# Antibody substitutions against a chitin-binding type-3 domain-containing protein

The target is a chitin-binding type-3 domain-containing protein, and the sequence used may be a single domain of it.

Target sequence: MSGDPMAALASAIYLARLQLETLADTDDKRLRASGLYPEWAPGDHRQGERYNARDQTWECFSDYDNAVYPDIRPGEAAWYTFNRPLHGTSPETARPFVPVQGAHDLYRAGEYMIWTDGGMYRCLRDTNFSPEDSPADWEITE

Starting antibody, heavy-chain and light-chain variable domains: VH: QVQLVESGAEVKKPGSSVKVSCKASGGIDDRDGISWVRQAPGRGLEWMGRFDLNKGEANYAQNFPGRVTITADKSTSTVYMELRSLTSDDTAVYYCARRDFPFILDVWGQGTMVTVSS VL: AIRMTQSPSTLSASVGDRVTITCRASQTVGLNLAWYQQKPGKAPKLLIYDASTLQSGVPSRFSGSGSGTEFTLTISSLQPDDFATYYCQQDSRNSPATFGQGTRLEIK

This is the structural model for those sequences.
Amino acid sequence: MSGDPMAALASAIYLARLQLETLADTDDKRLRASGLYPEWAPGDHRQGERYNARDQTWECFSDYDNAVYPDIRPGEAAWYTFNRPLHGTSPETARPFVPVQGAHDLYRAGEYMIWTDGGMYRCLRDTNFSPEDSPADWEITE
Amino acid sequence: QVQLVESGAEVKKPGSSVKVSCKASGGIDDRDGISWVRQAPGRGLEWMGRFDLNKGEANYAQNFPGRVTITADKSTSTVYMELRSLTSDDTAVYYCARRDFPFILDVWGQGTMVTVSS
Amino acid sequence: AIRMTQSPSTLSASVGDRVTITCRASQTVGLNLAWYQQKPGKAPKLLIYDASTLQSGVPSRFSGSGSGTEFTLTISSLQPDDFATYYCQQDSRNSPATFGQGTRLEIK
């Protein structure tokens, strides 16, 4: 092993990410450790990859080459082609609301998010609606 | 369990209008939508529009500009589709279908035959 | 509007065959893709939603795959009850839904 501290740090991050894949089996656990995921970058992405962009942590649910789909980026137009946002089940893992685009990114009962008014909301029943569209699906908690 | 029952078959003259009803037995949840899909004889399915109960708003397919109105009466759990300025090309079976979350048409009515003939 | 193109338009097959029907979208629909079966004189019946999720009561010989713009419906071992017309459909919260033109599956 070289004494290069940048290479050693990169190796440590790589190993920590491998352990994260084994130990974090829920979105809530993944969000608690989200600082370990890399920032999303253009290039090839594989199913099961997780990365950060635009104040969210994302999961790639289908392989893609960003060069073929240059306009599809996490948190931007058509993000749902290959990505879903992770949803936390505690106040500490709440993230900004992402408008639901399909069955795979529904909010489930018990999940938390931060609405556009800055308030924290808990999902009361599985929904593809915002608090504005279906207030009965949500409970403000802060 | 929801069932959708549509109004009976209609024979119409060109230039007139038709209004088809779709009644949900078991009620309609505020989160549900009711879509209208038609099928000309021997042809494929054609989406016409949807009424979203949570917003009280309708959304329409672009190929029926100004000709379709979809409304709802929550007190009777009934959604209506009115198609105006009928031509023989509008001869079809008209289905209503519940759009449940996720975004799917999981419950269908039996279909209403509308025949446009002079 | 998003155009959905199915292939083939007609498919002849025998009981026991593995058949595949393809659906292509003119732009991405993510996983927002459903498959329907329709028999003559009947309303369509939902088979698969979210591209690959089997609706309750649908036999496990049906499966779906794909994302983005390319999707497939597969019947692993064709049964007599499976001769019908199959439609794909995209639908999302804020856009008009569209159906593919259909694939008629006929007995050989």
């Amino acid at each position: 092993m070289s004494g290069d501290p940048m290479a050693a740090l990169a190796s440590a991050i790589y190993l920590a990410r491998l352990q994260l894949e084994t130990l974090a089996d829920t979105d809530d656990k993944r969000l608690r450790a989200s600082g370990l995921y890399p920032e999303w970058a253009p290039g090839d992405h594989r199913q099961g990859e997780r990365y950060n962009a635009r104040d969210q942590t994302w999961e790639c649910f289908s392989d893609y080459d960003n060069a073929v789909y240059p306009d599809i980026r996490p948190g931007e137009a058509a993000w749902y082609t290959f990505n879903r946002p992770l949803h936390g089940t505690s106040p500490e893992t709440a993230r900004p609301f992402v408008p639901v685009q399909g069955a795979h990114d529904l909010y489930r009962a018990g999940e938390y998010m931060i609405w556009t008014d800055g308030g924290m909301y808990r999902c009361l029943r599985d929904t593809n609606f915002s608090p504005e569209d279906s207030p009965a699906d949500w409970e403000i908690t802060e | 369990q929801v069932q959708l029952v549509e109004s009976g078959a209609e024979v119409k003259k060109p230039g007139s209008s038709v209004k088809v009803s779709c009644k949900a037995s078991g009620g309609i949840d505020d989160r549900d939508g009711i879509s209208w899909v038609r099928q000309a004889p021997g042809r494929g399915l054609e989406w016409m529009g949807r009424f979203d109960l949570n917003k009280g708003e309708a959304n329409y397919a672009q190929n029926f500009p100004g000709r379709v109105t979809i409304t709802a009466d929550k007190s009777t759990s009934t959604v209506y589709m009115e198609l105006r300025s009928l031509t023989s090309d509008d001869t079809a079976v008209y289905y209503c279908a519940r759009r449940d979350f996720p975004f799917i048409l999981d419950v269908w009515g039996q279909g209403t035959m509308v025949t446009v003939s002079s | 509007a998003i155009r959905m193109t199915q292939s083939p338009s007609t498919l002849s097959a025998s009981v026991g065959d593995r058949v595949t029907i393809t659906c292509r979208a003119s732009q991405t629909v993510g996983l927002n893709l459903a498959w329907y079966q329709q028999k003559p004189g009947k309303a369509p019946k939902l088979l698969i939603y979210d591209a690959s999720t089997l609706q309750s009561g649908v036999p496990s010989r049906f499966s779906g795959s794909g994302s983005g713009t390319e999707f497939t419906l597969t019947i692993s071992s064709l049964q007599p009850d499976d001769f019908a017309t199959y439609y794909c459909q995209q639908d999302s919260r804020n856009s008009p839904a569209t159906f593919g033109q259909g694939t008629r599956l006929e007995i050989k």

All structures and all effects on binding described here are computed predictions; none has been measured. Residues are numbered sequentially along each chain.

## Heavy-chain R31E

The first substitution replaces heavy-chain R31, in CDR-H1, with glutamate, turning a long positive side chain into a shorter negative one. The starting antibody has no reliably modelled position on the target, so nothing dependable can be said about what R31 touches here.

Taken on its own, R31E is predicted to disfavor binding, by a plain margin. The starting antibody remains the incumbent. The mutant has no reliable pose either, so the contacts can't explain the result. The charge reversal is the obvious suspect, but at this stage it is only a suspect.

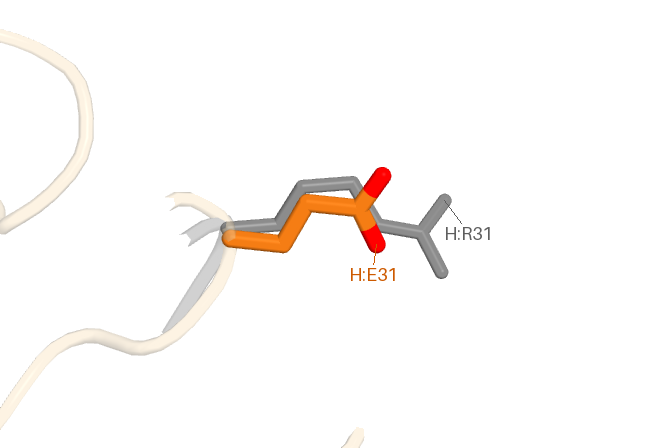
Heavy-chain R31E, with the old side chain in gray and the new one in orange; target residues are blue in these views, but none lies close enough to be drawn here. Here and below, any dashes link polar atoms that lie close in one sampled model; a bond that most other predictions lack is treated as absent in the text.

## Light-chain N32T

Light-chain N32 lies in CDR-L1. Threonine is slightly smaller than asparagine and swaps the amide for a hydroxyl and a methyl group. As before, the parent offers no trustworthy contacts for the old residue.

Introduced into the binder, N32T gives a predicted affinity that is plainly improved, and the mutant becomes the incumbent. The antibody now has a modelled pose, in which light-chain T32 makes only slight contact with target Q101 and G102. So small a contact doesn't account for the gain. A compact, partly polar side chain may simply fit this spot better, though that is an inference.

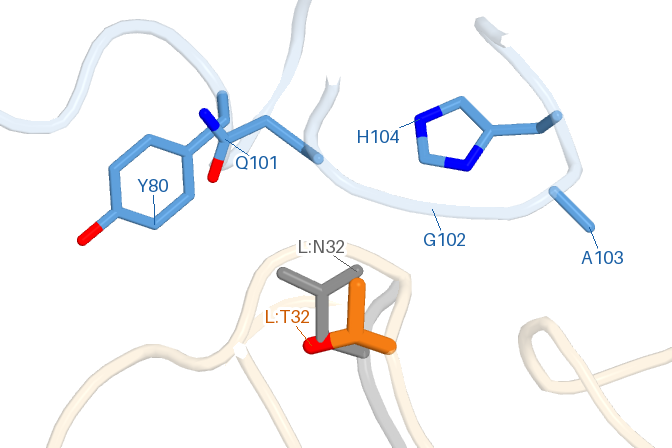
Light-chain N32T, shown with target Y80, Q101, G102, A103 and H104.

## Heavy-chain P102M

Heavy-chain P102 is in CDR-H3, where it packs against target G102, A103 and L106. Methionine keeps the position hydrophobic but replaces a rigid ring with a longer, flexible chain.

With P102M, the affinity of the binder for the target is predicted to rise by a plain margin, and M102 is carried forward. The new residue still packs against A103 and L106, while the contact with G102 disappears. The contact list is therefore no longer than before. One plausible reading is that a flexible hydrophobic chain settles against this nonpolar patch more easily than proline does.

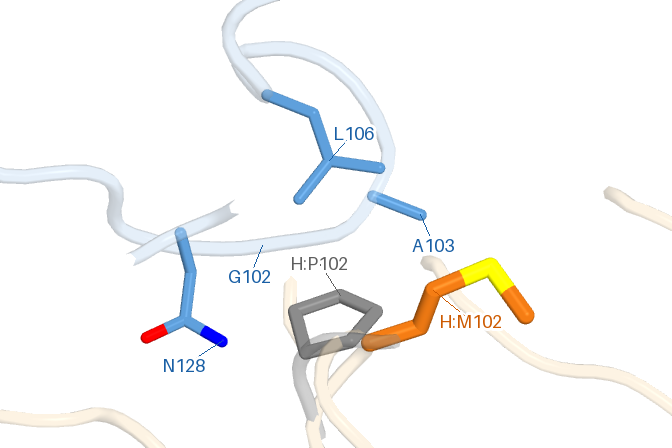
Heavy-chain P102M, shown with target G102, A103, L106 and N128.

## Heavy-chain R31N

The incumbent now has a pose that shows what heavy-chain R31 does. It forms a salt bridge with target D137, its side chain hydrogen-bonds to the backbone of D126, and it packs against R125 and F129. It also sits near the like charge of R125, which should cost something. Asparagine is polar but shorter, and it carries no charge.

The R31N mutant should bind the target far less tightly than the incumbent, according to the prediction, so R31 stays. The mutant has no reliable pose, and its own contacts can't be read. The likely reason is the loss of the positive charge that pairs with D137.

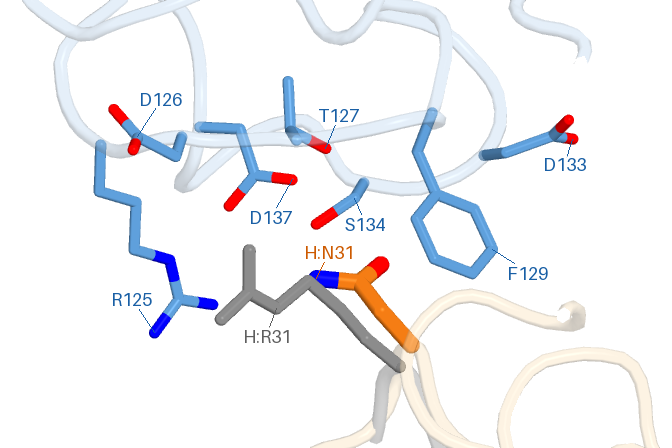
Heavy-chain R31N, laid onto the earlier design's pose, with target R125, D126, T127, F129, D133, S134 and D137.

## Light-chain L31I

Light-chain L31, in CDR-L1, packs against target F61 and H104. Isoleucine has the same number of atoms and is just as hydrophobic, but it branches closer to the backbone.

L31I is predicted to be a large loss for binding, and the incumbent keeps its leucine. Isoleucine still packs against both F61 and H104. The differences appear elsewhere: heavy-chain M102 no longer packs on L106, light-chain T28 no longer packs on T81, and light-chain T32 loses its hydrogen bond to the backbone of Q101. Since size and greasiness hardly change, side-chain shape is the likeliest cause, with neighboring contacts disturbed as a result.

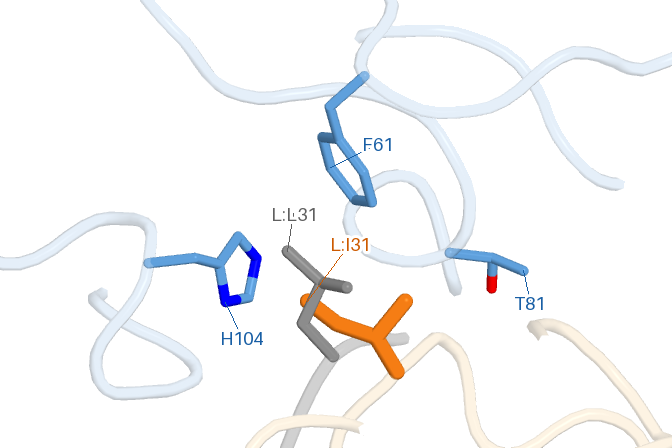
Light-chain L31I, shown with target F61, T81 and H104.

## Light-chain L31V

At the same position, valine is also branched near the backbone and is one carbon shorter than leucine. The residue it replaces is still the L31 that packs on target F61 and H104.

When introduced into this binder, L31V is predicted to impair binding strongly. The incumbent is unchanged. Valine, too, keeps the contacts with F61 and H104, yet light-chain T32 again loses its hydrogen bond to the backbone of Q101, and heavy-chain F103 stops packing on V100. Touching the same two target residues is evidently not enough in the model; how the side chain fills the space probably matters as well.

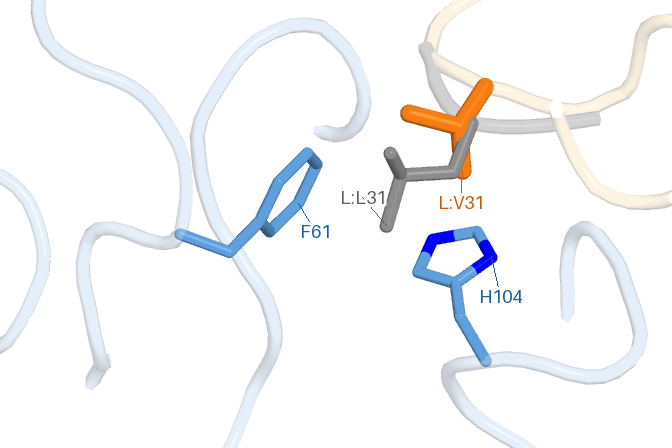
Light-chain L31V, shown with target F61 and H104.

## Heavy-chain R31L

Leucine at heavy-chain position 31 offers a hydrophobic side chain of fair size but no charge and no hydrogen-bonding group. The arginine it replaces has the roles already described: the salt bridge with target D137, the bond to the D126 backbone, and packing on R125 and F129.

Taken on its own, R31L is predicted to disfavor binding by a large margin, and R31 is retained. Once more the mutant lacks a reliable pose, so there are no new contacts to compare. The result fits the idea that this charged neighborhood needs a polar, positive partner, and that bulk alone can't stand in for one.

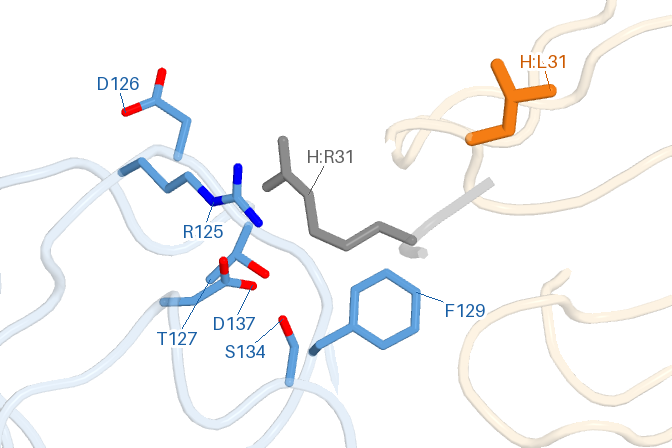
Heavy-chain R31L, laid onto the earlier design's pose, with target R125, D126, T127, F129, S134 and D137.

## Light-chain G30Y

Light-chain G30 is next to L31 in CDR-L1 and just grazes target Y80 and T81. Tyrosine puts a large aromatic ring where there was no side chain at all.

Introduced into the binder, G30Y gives a predicted affinity that is severely compromised, and glycine stays in the incumbent. The ring does find partners, packing on A78 and Y80, and light-chain L31 newly packs on Q101. In exchange, L31 gives up F61, light-chain T28 loses its hydrogen bond to T81, and heavy-chain F103 loses V100. The likely problem is bulk: the loop appears to shift to make room for the ring.

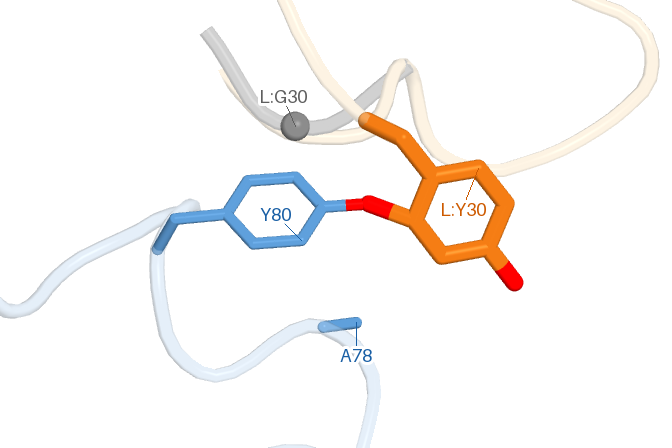
Light-chain G30Y, with the old binder laid onto the new pose, shown with target A78 and Y80.

## Heavy-chain F101Y

Heavy-chain F101, in CDR-H3, packs on target L106 and D126, while its backbone hydrogen-bonds to N128. Tyrosine keeps the aromatic ring and adds a hydroxyl.

With F101Y, the affinity of the binder for the target is predicted to rise plainly, and Y101 joins the incumbent. The listed contacts are identical before and after, including the bond made by the backbone, so they don't explain the gain. A polar group may be better tolerated than a bare ring edge in a setting that includes D126 and N128, but no new bond shows this.

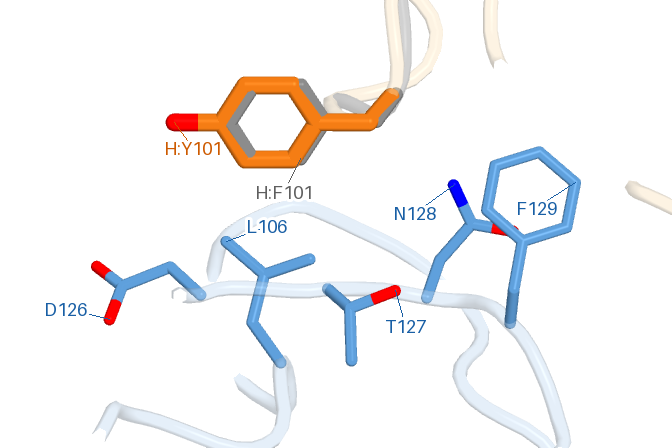
Heavy-chain F101Y, shown with target L106, D126, T127, N128 and F129.

## Light-chain T32N

This substitution puts the original asparagine back at light-chain position 32, now alongside heavy-chain M102 and Y101. In the incumbent, the T32 side chain hydrogen-bonds to the backbone of target Q101.

The T32N mutant should bind the target less tightly than the incumbent, with a plain predicted loss, so threonine stays. Asparagine hydrogen-bonds to H104 instead of the Q101 backbone. Elsewhere, heavy-chain M102 loses its packing on A103, and light-chain D50 loses its hydrogen bond to the A103 backbone. The preference for threonine thus appears in both directions and in two backgrounds. The bond to Q101 is a reasonable, though unproven, part of the reason.

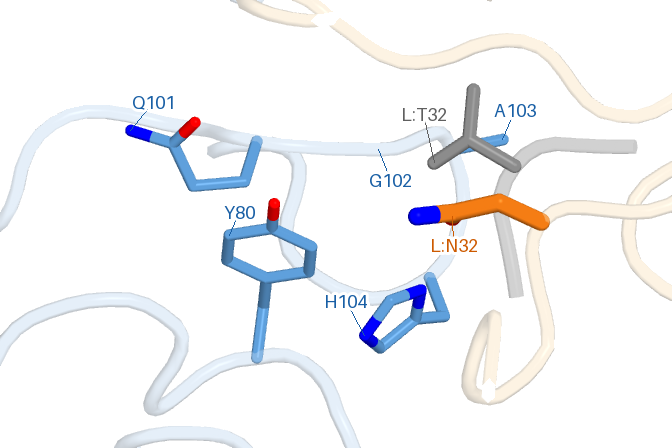
Light-chain T32N, shown with target Y80, Q101, G102, A103 and H104.

## Light-chain G30Y with heavy-chain Y101 in place

The glycine-to-tyrosine change at light-chain position 30 is tried again in the newer incumbent. G30 still makes only slight contact with target Y80 and T81.

G30Y is predicted to be a large loss for binding here too, and the incumbent stands. Tyrosine now both packs on Y80 and hydrogen-bonds to it. Against that, light-chain T28 loses its bond to T81, light-chain T32 loses its bond to the Q101 backbone, and heavy-chain F103 loses V100. The local gain again comes with losses nearby, which is consistent with a ring too large for this point in the loop.

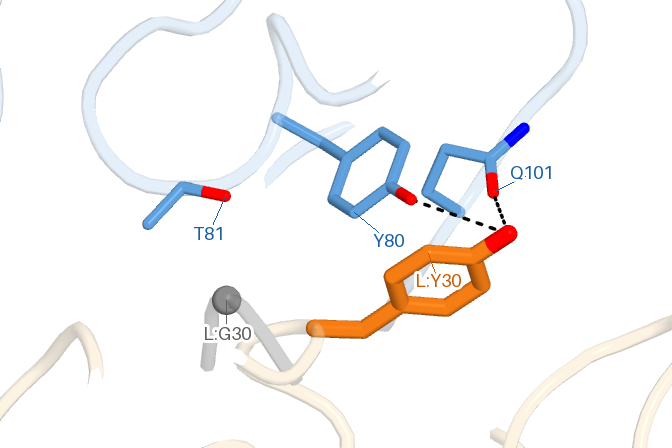
Light-chain G30Y in the incumbent carrying heavy-chain Y101, shown with target Y80, T81 and Q101.

## Heavy-chain D100N

Heavy-chain D100 is in CDR-H3 but has no consistent contact with the target. Asparagine is nearly the same size and removes the negative charge.

When introduced into this binder, D100N is predicted to have about no effect on binding, and the incumbent is kept as it was. Asparagine makes no consistent contact either. A side chain that doesn't engage the target has little to lose, which probably explains the flat result.

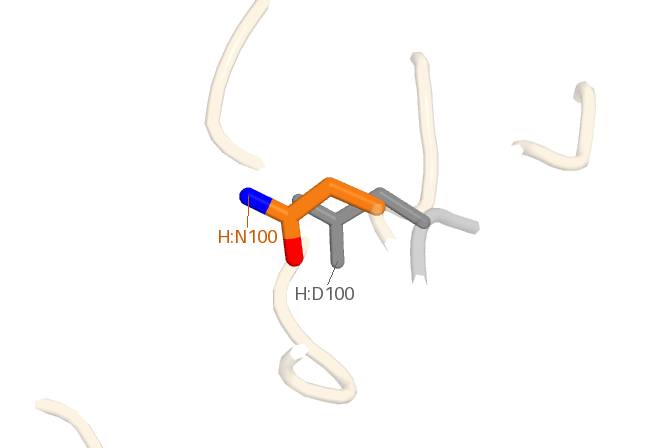
Heavy-chain D100N, with no target residue close enough to be drawn.

## Heavy-chain R31H

Histidine at heavy-chain position 31 can hydrogen-bond and is aromatic, but it is shorter than arginine and usually mostly uncharged at neutral pH. In the current pose, R31 packs on target S134 as well as on R125 and F129, and it retains the D137 salt bridge and the bond to the D126 backbone.

Taken on its own, R31H is predicted to disfavor binding, by a plain margin, and arginine remains. Histidine does engage the site: it hydrogen-bonds to R125 and D137 and packs on R125, T127, F129 and D137. What it lacks is the salt bridge and the bond to the D126 backbone. A weaker charge interaction is the likely reason that these contacts fall short.

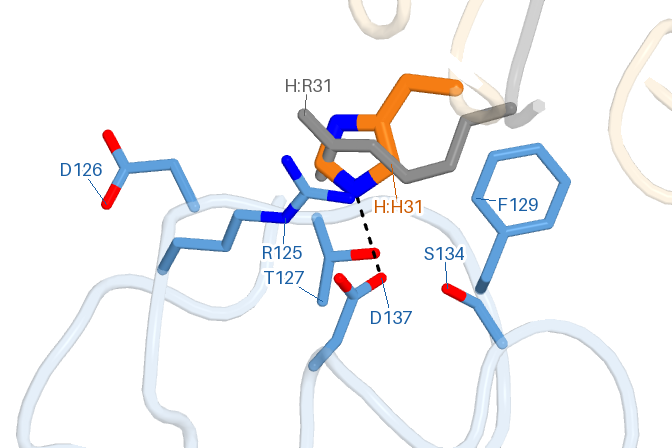
Heavy-chain R31H, shown with target R125, D126, T127, F129, S134 and D137.

## Light-chain L31Y

Tyrosine at light-chain position 31 is much larger than leucine and brings both a ring and a hydroxyl. The leucine it would replace packs on target F61 and H104.

Introduced into the binder, L31Y gives a predicted affinity that is badly compromised, so L31 stays. This happens despite a crowd of new contacts. Tyrosine packs on F61, Y80, G102 and H104, its side chain hydrogen-bonds to the backbone of G102, A103 and H104, and it also bonds to D105. Heavy-chain D30 gains a salt bridge with R125, and light-chain S67 a bond to the T81 backbone. Lost are the T28 packing on T81, the T32 bond to the Q101 backbone and the light-chain Y49 packing on A103. The extra bulk probably forces a rearrangement whose cost the contact list doesn't show.

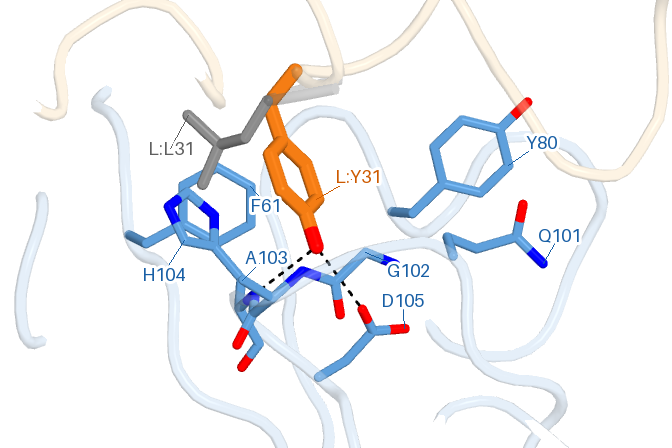
Light-chain L31Y, shown with target F61, Y80, Q101, G102, A103, H104 and D105.

## Heavy-chain M102I

Heavy-chain M102 packs on target A103 and L106. Isoleucine is also hydrophobic, but it is stiffer and branched.

With M102I, the predicted affinity of the binder for the target stays about where it was, and the incumbent keeps methionine. Isoleucine packs on the same two residues, and heavy-chain K55 additionally packs on D133. Either hydrophobic side chain seems able to cover this patch.

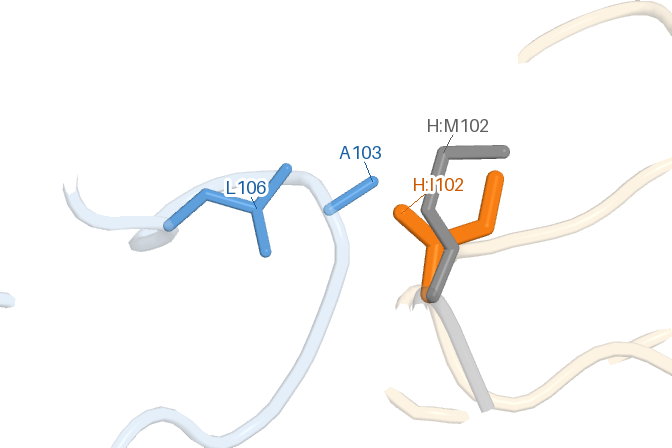
Heavy-chain M102I, shown with target A103 and L106.

## Light-chain L31I with heavy-chain Y101 in place

Isoleucine returns at light-chain position 31, this time in the incumbent with Y101. Leucine's partners are again target F61 and H104.

The L31I mutant should bind the target far less tightly than the incumbent, the model predicts, and leucine is kept. Isoleucine retains both partners, and the heavy chain even gains a D30 salt bridge with R125 and K55 packing on D133. The one listed loss is the light-chain T32 bond to the Q101 backbone. As in the earlier background, the shape of the side chain is the likeliest culprit.

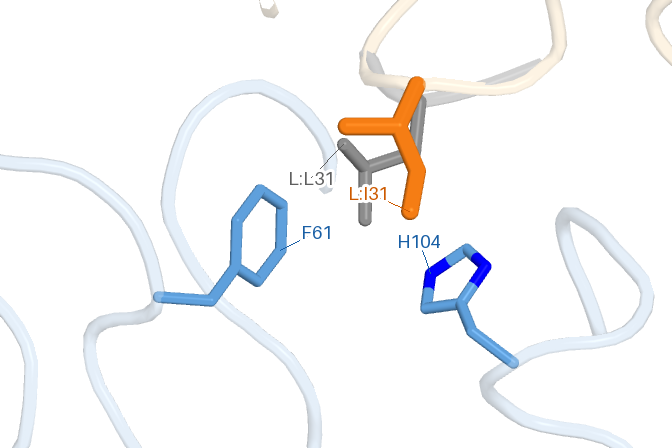
Light-chain L31I in the incumbent carrying heavy-chain Y101, shown with target F61 and H104.

## Light-chain L31T

Threonine at light-chain position 31 is smaller than leucine and partly polar. It replaces the same packing on target F61 and H104.

L31T is predicted to be a plain loss for binding, and the incumbent is unchanged. Threonine still packs on F61 but no longer on H104. Heavy-chain M102 loses A103, light-chain D50 loses its bond to the A103 backbone, and light-chain S67 loses its bond to S62. Reduced hydrophobic coverage is a sensible explanation.

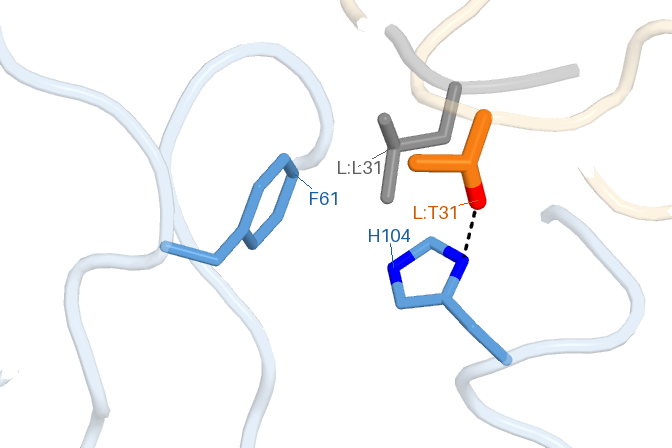
Light-chain L31T, shown with target F61 and H104.

## The best design

The best design carries three substitutions relative to the start: light-chain N32T, heavy-chain P102M and heavy-chain F101Y. Together they are predicted to bind far better than the starting antibody, in a pose modelled with moderate confidence.

Final antibody, heavy-chain and light-chain variable domains: VH: QVQLVESGAEVKKPGSSVKVSCKASGGIDDRDGISWVRQAPGRGLEWMGRFDLNKGEANYAQNFPGRVTITADKSTSTVYMELRSLTSDDTAVYYCARRDYMFILDVWGQGTMVTVSS VL: AIRMTQSPSTLSASVGDRVTITCRASQTVGLTLAWYQQKPGKAPKLLIYDASTLQSGVPSRFSGSGSGTEFTLTISSLQPDDFATYYCQQDSRNSPATFGQGTRLEIK

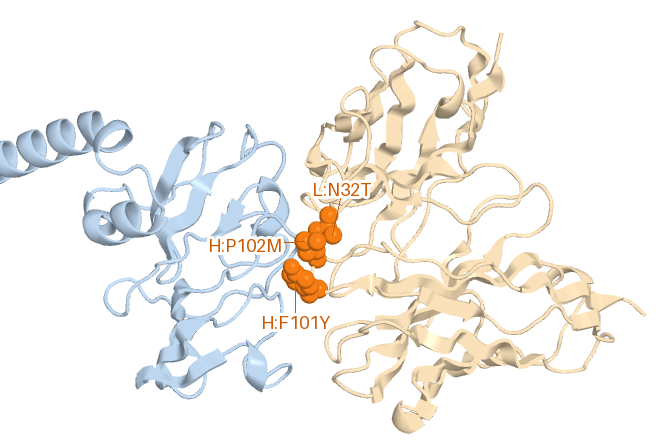
The whole final complex, with the target in pale blue, the binder in pale orange and the side chains that differ from the start as orange spheres.

## What this target wants from a binder

The predictions favor a positive, long side chain at heavy-chain position 31, facing target D137 and the D126 backbone. Glutamate, asparagine, leucine and histidine all do worse there, though only histidine has a readable pose. Nearby, heavy-chain D29 and K55 form salt bridges with R125 and D133, and N54 bonds to the D133 backbone. These three were never varied, so their importance is inferred from contacts alone.

In CDR-H3, the predictions favor tyrosine over phenylalanine at position 101 and a flexible or branched hydrophobic residue over proline at 102, beside A103 and L106. F103 reaches V100, Q101, G102 and N128 but is untested.

In CDR-L1, leucine at position 31 is favored over isoleucine, valine, threonine and tyrosine, threonine at 32 over asparagine, and glycine at 30 over tyrosine. Light-chain D50 and R93 supply further hydrogen bonds around A103, H104, V100 and N128, again untested.

What to avoid, on these predictions, is losing the charge at heavy-chain 31 or adding bulk at light-chain 30 and 31. Both tyrosines there gain contacts and still lose affinity in the model, so a longer contact list is a poor guide unless the neighboring contacts survive too.